Side-chain replacements in a nanobody against a PAS domain S-box protein

Target sequence: MLELAVVMNAQGVVEEWTPPAVEFFGFSAEEAVGKSLGDLIVPEALRPYHDMGFKRYVQTRQAHCVGFVVEIEALHKDGRLVPIEMKILPTEASEDLLFQAHIRRLTPES

Starting nanobody sequence: QVQLVESGGGLVQVGGSLRLSCVVSGSDFRFERVGWYRQAPGKRREMVADISSGGKANYAGSVKGRFTISRDNAKKTSYLQMNNVKPEDTGVYYCRLGVLSPYWGQGTQVTVSS

Structure prediction before any mutation:
Amino acid sequence: MLELAVVMNAQGVVEEWTPPAVEFFGFSAEEAVGKSLGDLIVPEALRPYHDMGFKRYVQTRQAHCVGFVVEIEALHKDGRLVPIEMKILPTEASEDLLFQAHIRRLTPES
Amino acid sequence: QVQLVESGGGLVQVGGSLRLSCVVSGSDFRFERVGWYRQAPGKRREMVADISSGGKANYAGSVKGRFTISRDNAKKTSYLQMNNVKPEDTGVYYCRLGVLSPYWGQGTQVTVSS
């Protein structure tokens, strides 16, 4: 599995956590839904920067028209670091402002 | 394998009330957004209400204050309470489960008569 998707709200709180995400990160849907995505998969020292960047993205007009891409070393539930690209896109599935986070593993040659 | 079965539709007089149910099987219902949509003849399917996994509800402006969406995770069921119904509420009501790859029910007819 080279790419997976999850859903989060404007505060970065997970709303949908797919079976591929369970396999990739080790967290079950019960553990992930209702939690901040940053709290789950961003190392603690980097959380303020990641949270600020996402918050700024959400507050700009670009949140409705364009994606937001970050590259981070994400945390697996077992504590290992996995380099990922995360592409965040708005979704029109609800009157709530929701976002799809598309995640893929990075390799040295990608 | 995921199935959504709507029920509770029927004929209702203007100003009356009706409660729709959506029973879900084959899914871990607790962790997915549930929505109710409707389609009148000759019109596009439109959102009526949805409710997040955490219980936050949203409503289309045309039904706000009259309709209430709820969920019972133990029964894997969502309810749409329709109060003070109007002729424009007539249509087939569909349940939707999930955001990324949604599942839909077959629908239940609601007809508002004068």
């Amino acid at each position: 599995m080279l790419e997976l998707a999850v859903v989060m709200n404007a505060q970065g709180v997970v709303e949908e956590w797919t079976p591929p995400a369970v396999e990739f990160f080790g967290f079950s849907a019960e553990e992930a839904v209702g939690k901040s995505l940053g709290d789950l998969i961003v190392p603690e020292a980097l959380r303020p920067y990641h949270d600020m960047g996402f918050k700024r993205y959400v507050q700009t007009r670009q949140a409705h028209c364009v994606g937001f891409v970050v590259e981070i070393e994400a945390l697996h539930k077992d504590g290992r670091l996995v380099p990922i690209e995360m592409k965040i896109l708005p979704t029109e599935a609800s009157e709530d402002l929701l976002f799809q986070a598309h995640i893929r593993r990075l390799t040295p040659e990608s | 394998q995921v199935q959504l079965v709507e029920s509770g539709g029927g004929l209702v007089q203007v100003g009356g009330s009706l409660r729709l149910s959506c029973v879900v099987s084959g899914s871990d219902f607790r962790f997915e957004r549930v929505g109710w949509y409707r389609q009148a003849p000759g019109k596009r399917r439109e959102m009526v209400a949805d409710i997040s996994s955490g219980g936050k509800a949203n409503y289309a402006g045309s039904v706000k204050g009259r309709f209430t969406i709820s969920r019972d995770n133990a029964k894997k069921t969502s309810y749409l309470q329709m109060n003070n119904v109007k002729p424009e509420d007539t249509g087939v009501y569909y349940c939707r489960l999930g955001v990324l790859s949604p599942y839909w029910g077959q629908g239940t007819q609601v007809t508002v008569s004068s």

Residues are numbered sequentially along each chain, without an antibody numbering scheme. All structures and binding outcomes here are computational estimates, and none has been measured.

The site on the target includes strands carrying Ala5, Val7, Glu15, Glu16 and Gln100, a helical patch at Ala29 and Glu30 with nearby Val33, and a loop from Ala93 to Leu98 that holds the acidic Glu95 and Asp96. In the starting model, the nanobody's CDR3 lies against the strands and its CDR2 faces the acidic loop. CDR1 reaches the helical patch through Phe31, and the target's Glu15 and Asp96 through Arg33. Every replacement is made in the nanobody, and each trial is compared with the current lead, initially the starting design.

Trial 1 changes aspartate 50 to glutamate in CDR2 and is predicted to be helpful. Asp50 hydrogen-bonds to the target's Ser94. Glu50 keeps that bond, packs against Ser94 and adds a hydrogen bond to the backbone of Glu95. Both acids sit near the like charge of the target's Asp96, so the gain probably comes from the longer reach of glutamate. This variant becomes the current lead.

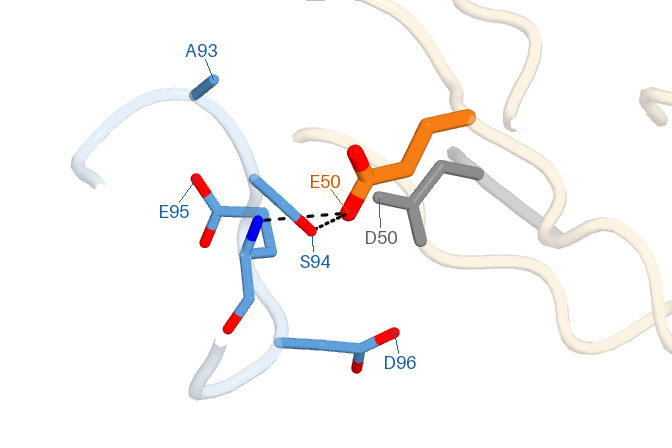
Aspartate 50 to glutamate, with the old side chain in gray, the new one in orange and target residues Ala93 to Asp96 in blue. These views use one predicted model apiece and draw its polar contacts as dashes; the description keeps to bonds found in a majority of the models.

Trial 2 combines glutamate 50 to alanine, asparagine 58 to serine and valine 99 to histidine, and the variant is predicted to bind much more weakly. No reliable complex emerges. Alanine cannot make Glu50's side-chain hydrogen bonds, and serine may fall short of the target's Glu95 and Asp96, which Asn58 contacts. Histidine brings a polar ring to where Val99 rests on the target's Val7 and Glu16. Any of these could be responsible.

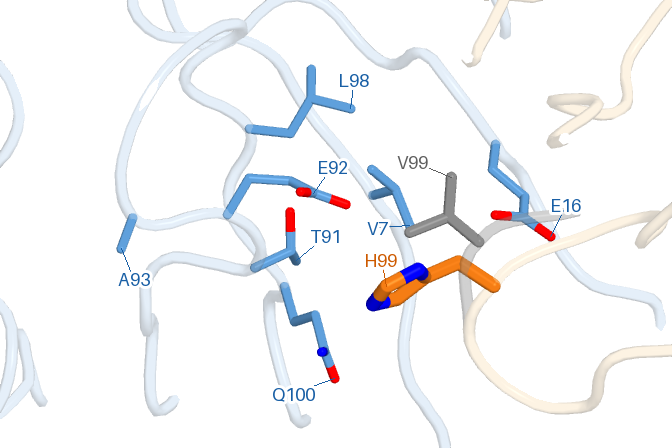
Valine 99 to histidine, with target residues including Val7, Glu16 and Leu98.

In trial 3, phenylalanine 31 to leucine, asparagine 58 to serine and leucine 100 to phenylalanine are together predicted to be very harmful. The model gives no dependable binding arrangement. In the lead, Phe31 covers the target's Ala29, Glu30 and Val33, Asn58 holds the acidic loop, and Leu100 lies on Ala5, Val6, Val7 and Gln100. With all these disturbed at once, no single replacement can be blamed.

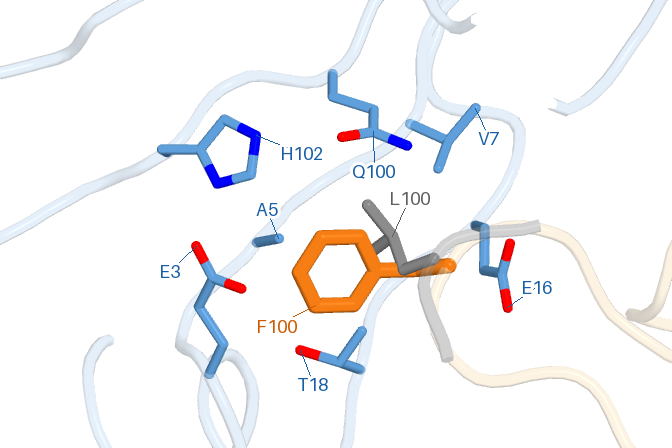
Leucine 100 to phenylalanine, with target residues including Ala5, Val7 and Gln100.

Trial 4 makes glutamate 32 to lysine, alanine 57 to threonine and glycine 98 to alanine, and tighter binding is predicted. Positions 32 and 98 only graze the target's Glu16 before and after, and position 57 makes no lasting contact. Elsewhere, the nanobody's Arg33 gains packing on the target's Ser94, and its Lys56 on Asp96. Lysine may suit the acidic surface better than glutamate, and alanine may stiffen CDR3, but neither effect is isolated. All three replacements enter the current lead.

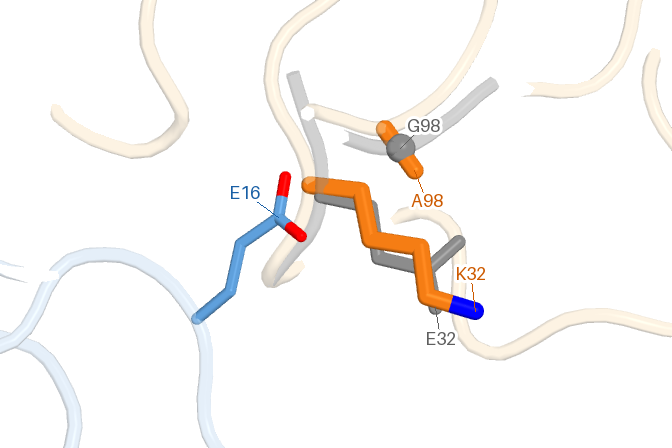
Glycine 98 to alanine and glutamate 32 to lysine, with the target's Glu16.

Trial 5 brings together serine 52 to tyrosine, alanine 98 to asparagine and leucine 100 to isoleucine, for a large predicted loss of binding. The nanobody cannot be placed with confidence. Ser52 and Ala98 merely brush the target's Glu15 and Glu16, respectively, and larger side chains may not fit there. Isoleucine branches next to the backbone and could alter how position 100 meets the target's strands. The causes cannot be separated.

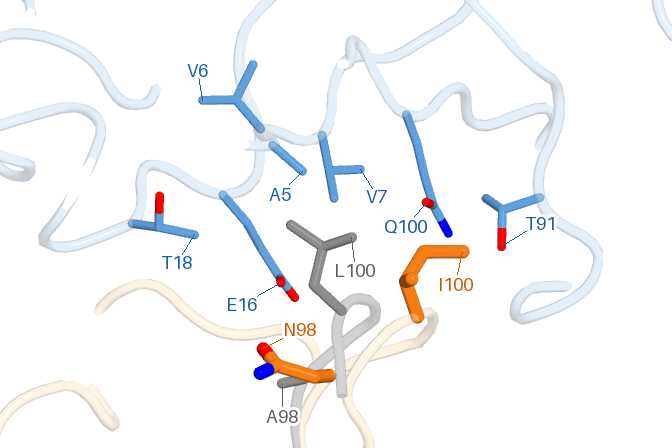
Leucine 100 to isoleucine and alanine 98 to asparagine, laid onto the earlier design's pose, with target residues including Ala5, Val7 and Glu16.

Trial 6 changes leucine 100 to tyrosine in CDR3 and is predicted to bind more tightly. Tyr100 keeps the backbone hydrogen bond to the target's Glu16 and the packing on Ala5, while trading Val6, Val7 and Gln100 for Thr18 and His102. It also hydrogen-bonds to both the side chain and backbone of Glu3. The nanobody's Val99 gains packing on the target's Leu98, while Arg33 loses its packing on Ser94 and Leu98. A ring with a polar tip seems to suit this partly polar surface. Tyr100 joins the current lead.

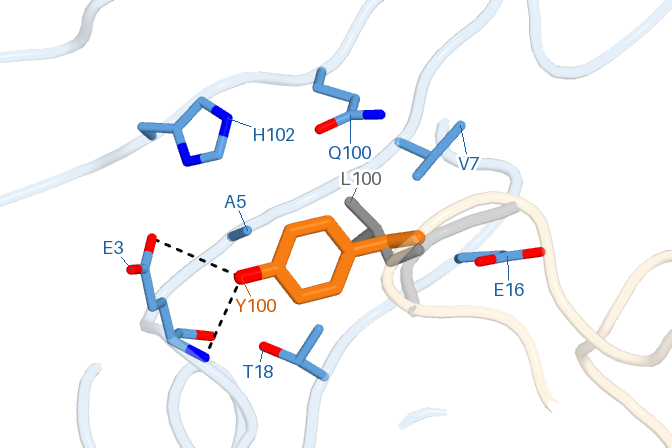
Leucine 100 to tyrosine, with target residues including Glu3, Ala5, Thr18 and His102.

Trial 7 applies glutamate 50 to tyrosine, serine 52 to tyrosine and tyrosine 100 to serine, a set predicted to be strongly harmful. No trustworthy complex results. Serine is too short to reproduce Tyr100's reach to the target's Glu3 and His102. The new CDR2 rings remove Glu50's carboxylate and add bulk where Ser52 has no stable contact. Lost interactions and crowding are both plausible.

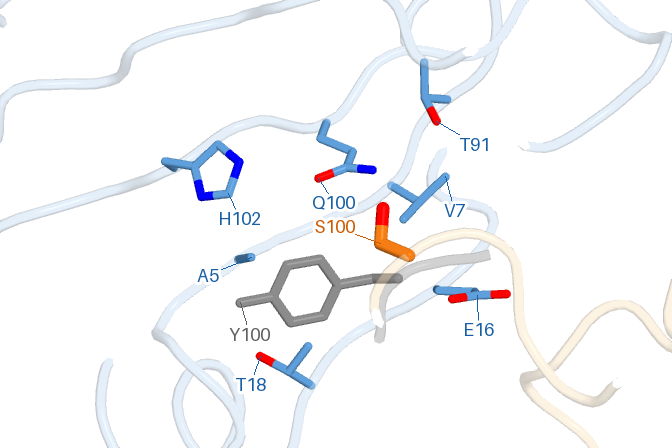
Tyrosine 100 to serine, laid onto the earlier design's pose, with target residues including Ala5, Thr18 and His102.

Trial 8, serine 53 to tyrosine in CDR2, is predicted to bind far more weakly. Where serine skims the target's Glu15 and Val33, tyrosine packs on both and on Gly34. The nanobody's Arg33 and Glu50 also gain contacts with the acidic loop. In CDR3, however, Arg96 loses packing on the target's Ala93, Val99 loses Leu98, and Tyr100 loses its bond to the Glu3 side chain. The ring may shift the whole nanobody, gaining local contact at CDR3's expense.

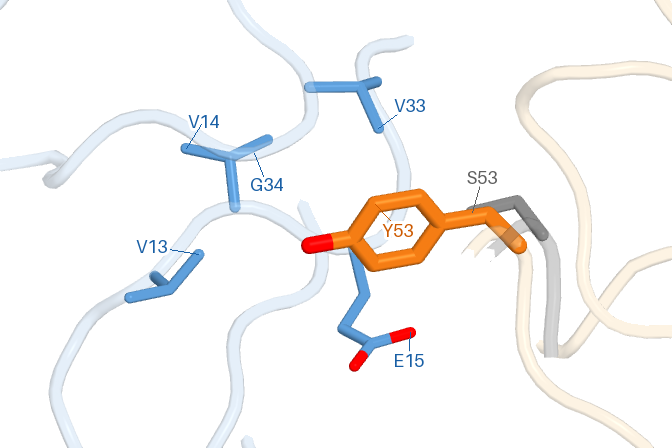
Serine 53 to tyrosine, with target residues including Glu15, Val33 and Gly34.

In trial 9, arginine 33 to tryptophan in CDR1 is predicted to do great harm. The position of the nanobody becomes uncertain. Arg33 forms salt bridges with the target's Glu15 and Asp96, linking a strand to the acidic loop. Tryptophan is neutral and rigid, so the loss probably reflects the missing charge, perhaps along with a poor fit.

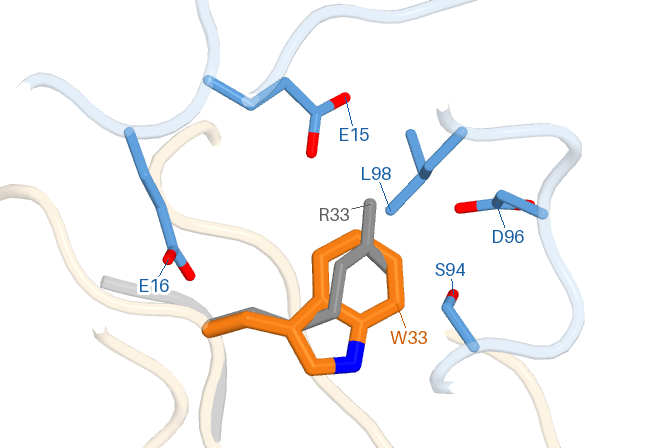
Arginine 33 to tryptophan, laid onto the earlier design's pose, with target residues including Glu15 and Asp96.

Trial 10 makes phenylalanine 31 to tyrosine, lysine 32 to arginine and arginine 33 to tyrosine, and much weaker binding is expected. There is no convincing model of the complex. The replacements at 31 and 32 are chemically conservative, whereas Tyr33 cannot form salt bridges with the target's Glu15 and Asp96. Trial 9 makes position 33 the likeliest cause, without clearing the others.

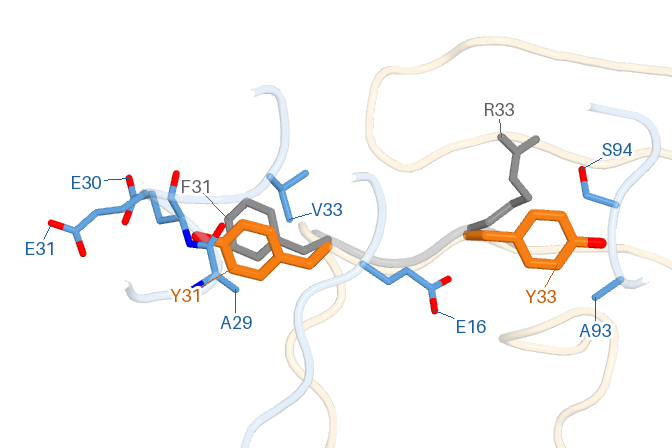
Phenylalanine 31 to tyrosine and arginine 33 to tyrosine, laid onto the earlier design's pose, with target residues including Ala29, Glu30 and Val33.

Trial 11 changes valine 99 to lysine in CDR3 and is predicted to be severely harmful. The variant finds no well-defined place on the target. Val99 packs against the target's Val7, Glu16 and Leu98, and its backbone hydrogen-bonds to Glu16. Despite the acids nearby, a long, charged side chain seems ill suited to this largely nonpolar spot.

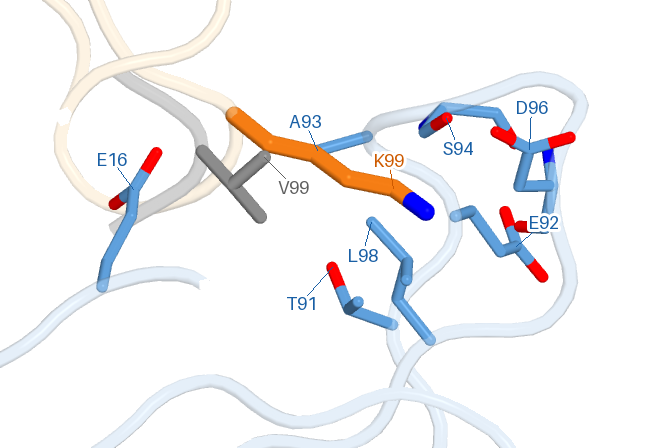
Valine 99 to lysine, laid onto the earlier design's pose, with target residues including Glu16, Ala93 and Leu98.

With serine 52 to valine, trial 12 is predicted to bind much more weakly. Ser52 has no persistent target contact, and valine only brushes Glu15. The nanobody's Lys56 loses its packing on the target's Asp96. These small changes do not explain so large a loss, though serine may help shape CDR2.

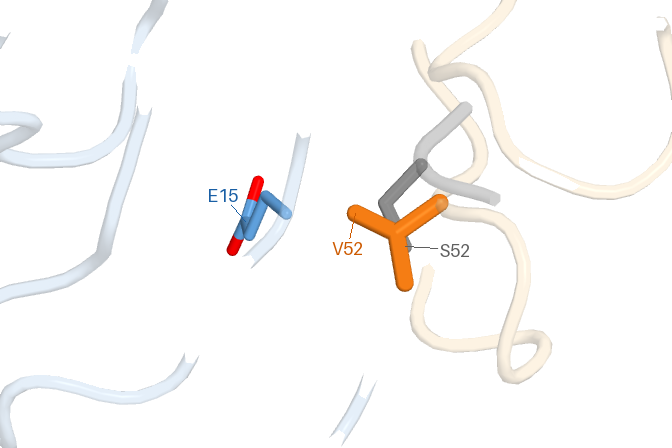
Serine 52 to valine, with the target's Glu15.

Trial 13 combines phenylalanine 31 to isoleucine, lysine 32 to arginine and serine 53 to glycine, which is predicted to be very harmful. Ile31 keeps the target's Ala29 and Val33 but loses Glu30, and positions 32 and 53 lose their light contacts. Although the nanobody's Arg33 gains packing on the target's Asp96, Val99 stops packing on Val7, Glu16 and Leu98. The set appears to unseat CDR3 from a distance, with no one replacement singled out.

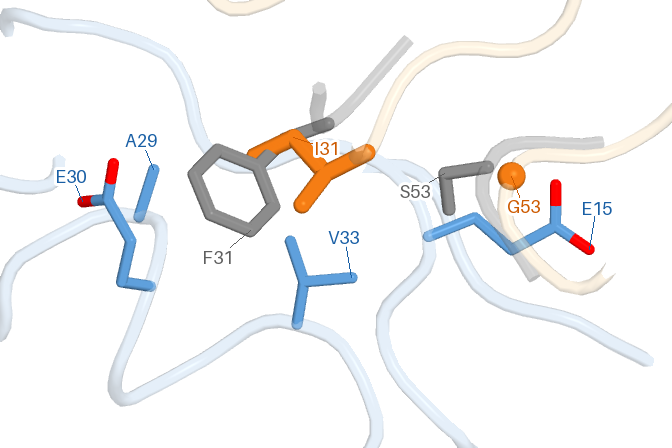
Phenylalanine 31 to isoleucine and serine 53 to glycine, with the target's Glu15, Ala29, Glu30 and Val33.

Trial 14 changes valine 99 to asparagine, and predicted binding falls sharply. No reliable complex forms in the model. Asparagine is close to valine in size, but its amide is a poor partner for the target's Val7 and Leu98. Together with trial 11, this suggests a need for nonpolar character here.

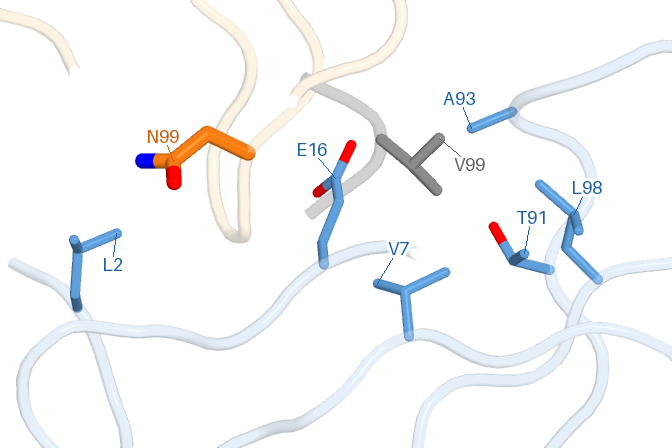
Valine 99 to asparagine, laid onto the earlier design's pose, with target residues including Val7, Glu16 and Leu98.

Trial 15, alanine 98 to arginine in CDR3, is predicted to be strongly harmful. Arginine only grazes the target's Glu16 and Pro19 and forms no salt bridge. The nanobody's Arg33 gains packing on the target's Asp96, but Val99 loses Leu98 and Tyr100 loses His102. The larger side chain may be displacing its neighbors.

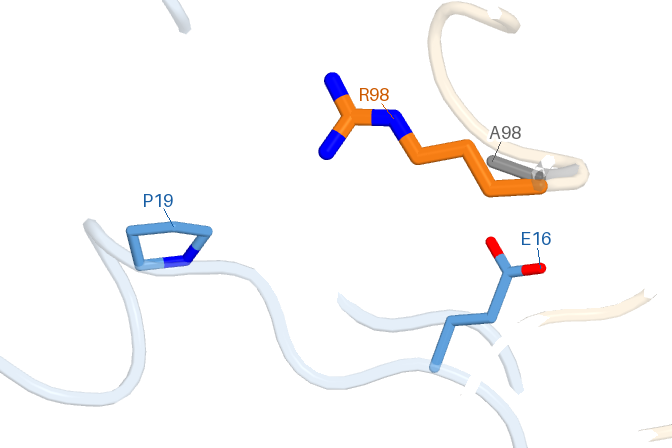
Alanine 98 to arginine, with the target's Glu16 and Pro19.

In trial 16, phenylalanine 29 to leucine in CDR1 is predicted to weaken binding greatly. The binding arrangement becomes unreliable. Phe29 makes no lasting target contact, so the interface offers no explanation. Its ring may support the loop that presents the nanobody's Phe31 and Arg33.

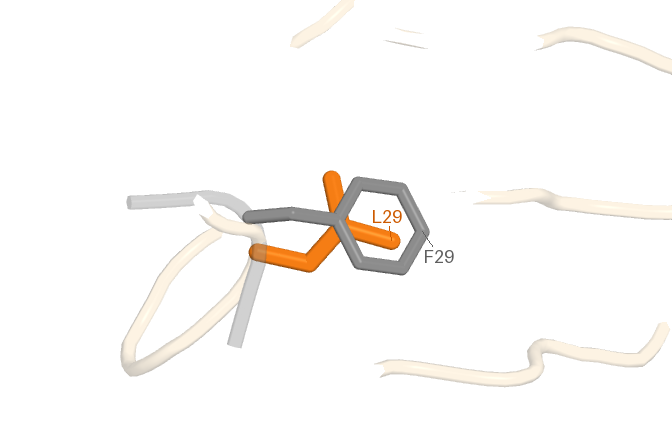
Phenylalanine 29 to leucine, laid onto the earlier design's pose, with no target residue close enough to draw.

Trial 17 makes glutamate 50 to aspartate, lysine 56 to arginine and valine 99 to alanine, and is predicted to bind far more weakly. The model cannot settle on a complex. Asp50 reverses the gain of trial 1, Arg56 reshapes the side chain that forms a salt bridge with the target's Asp96, and Ala99 offers less surface to Val7 and Leu98. Their separate effects are unknown.

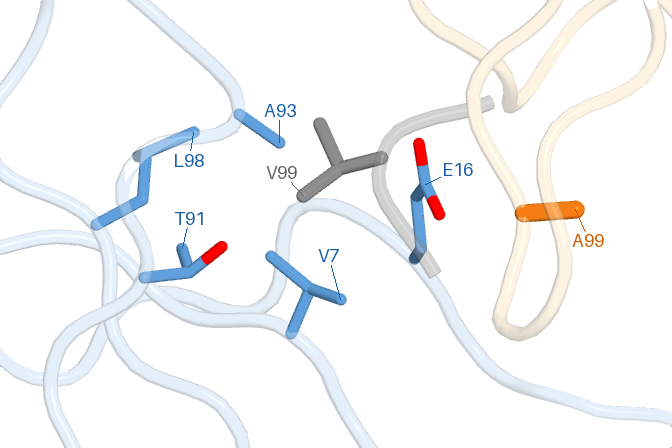
Valine 99 to alanine, laid onto the earlier design's pose, with target residues including Val7, Glu16 and Leu98.

The best design overall is the lead from trial 6, carrying Lys32, Glu50, Thr57, Ala98 and Tyr100. It has a confidently modelled interface and is predicted to bind much more tightly than the starting nanobody.

Final nanobody sequence: QVQLVESGGGLVQVGGSLRLSCVVSGSDFRFKRVGWYRQAPGKRREMVAEISSGGKTNYAGSVKGRFTISRDNAKKTSYLQMNNVKPEDTGVYYCRLAVYSPYWGQGTQVTVSS

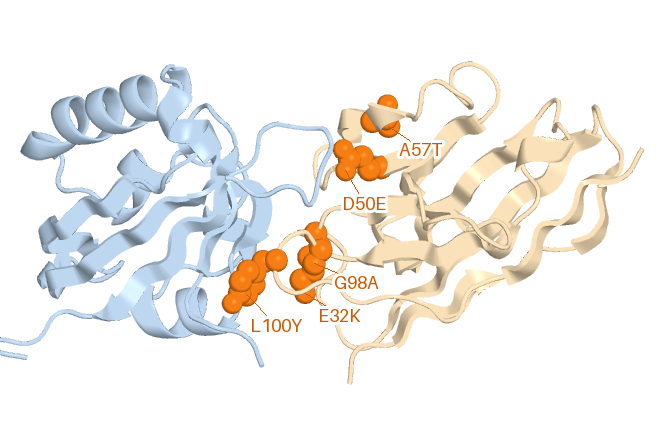
The final complex, with the target in pale blue, the nanobody in pale orange and the side chains that differ from the start as orange spheres.

For this target, the predictions favor a CDR3 with compact, nonpolar valine at 99 against the target's Val7 and Leu98, and tyrosine at 100 reaching Glu3, Thr18 and His102, both with backbone hydrogen bonds to Glu16. They favor arginine at 33 between the target's Glu15 and Asp96, and glutamate over aspartate at 50 for reaching Ser94 and the Glu95 backbone. The best model also keeps the nanobody's Phe31 on the helical patch, and its Met47, Lys56, Asn58 and Arg96 on the acidic loop, though none of these is varied alone.

The predictions argue against polar or charged side chains at nanobody position 99, a neutral ring at 33, added bulk at 52 or 53, arginine at 98, and leucine in place of Phe29. Extra contact or positive charge at the rim of this acidic site is not expected to help when it disturbs the packing of CDR3.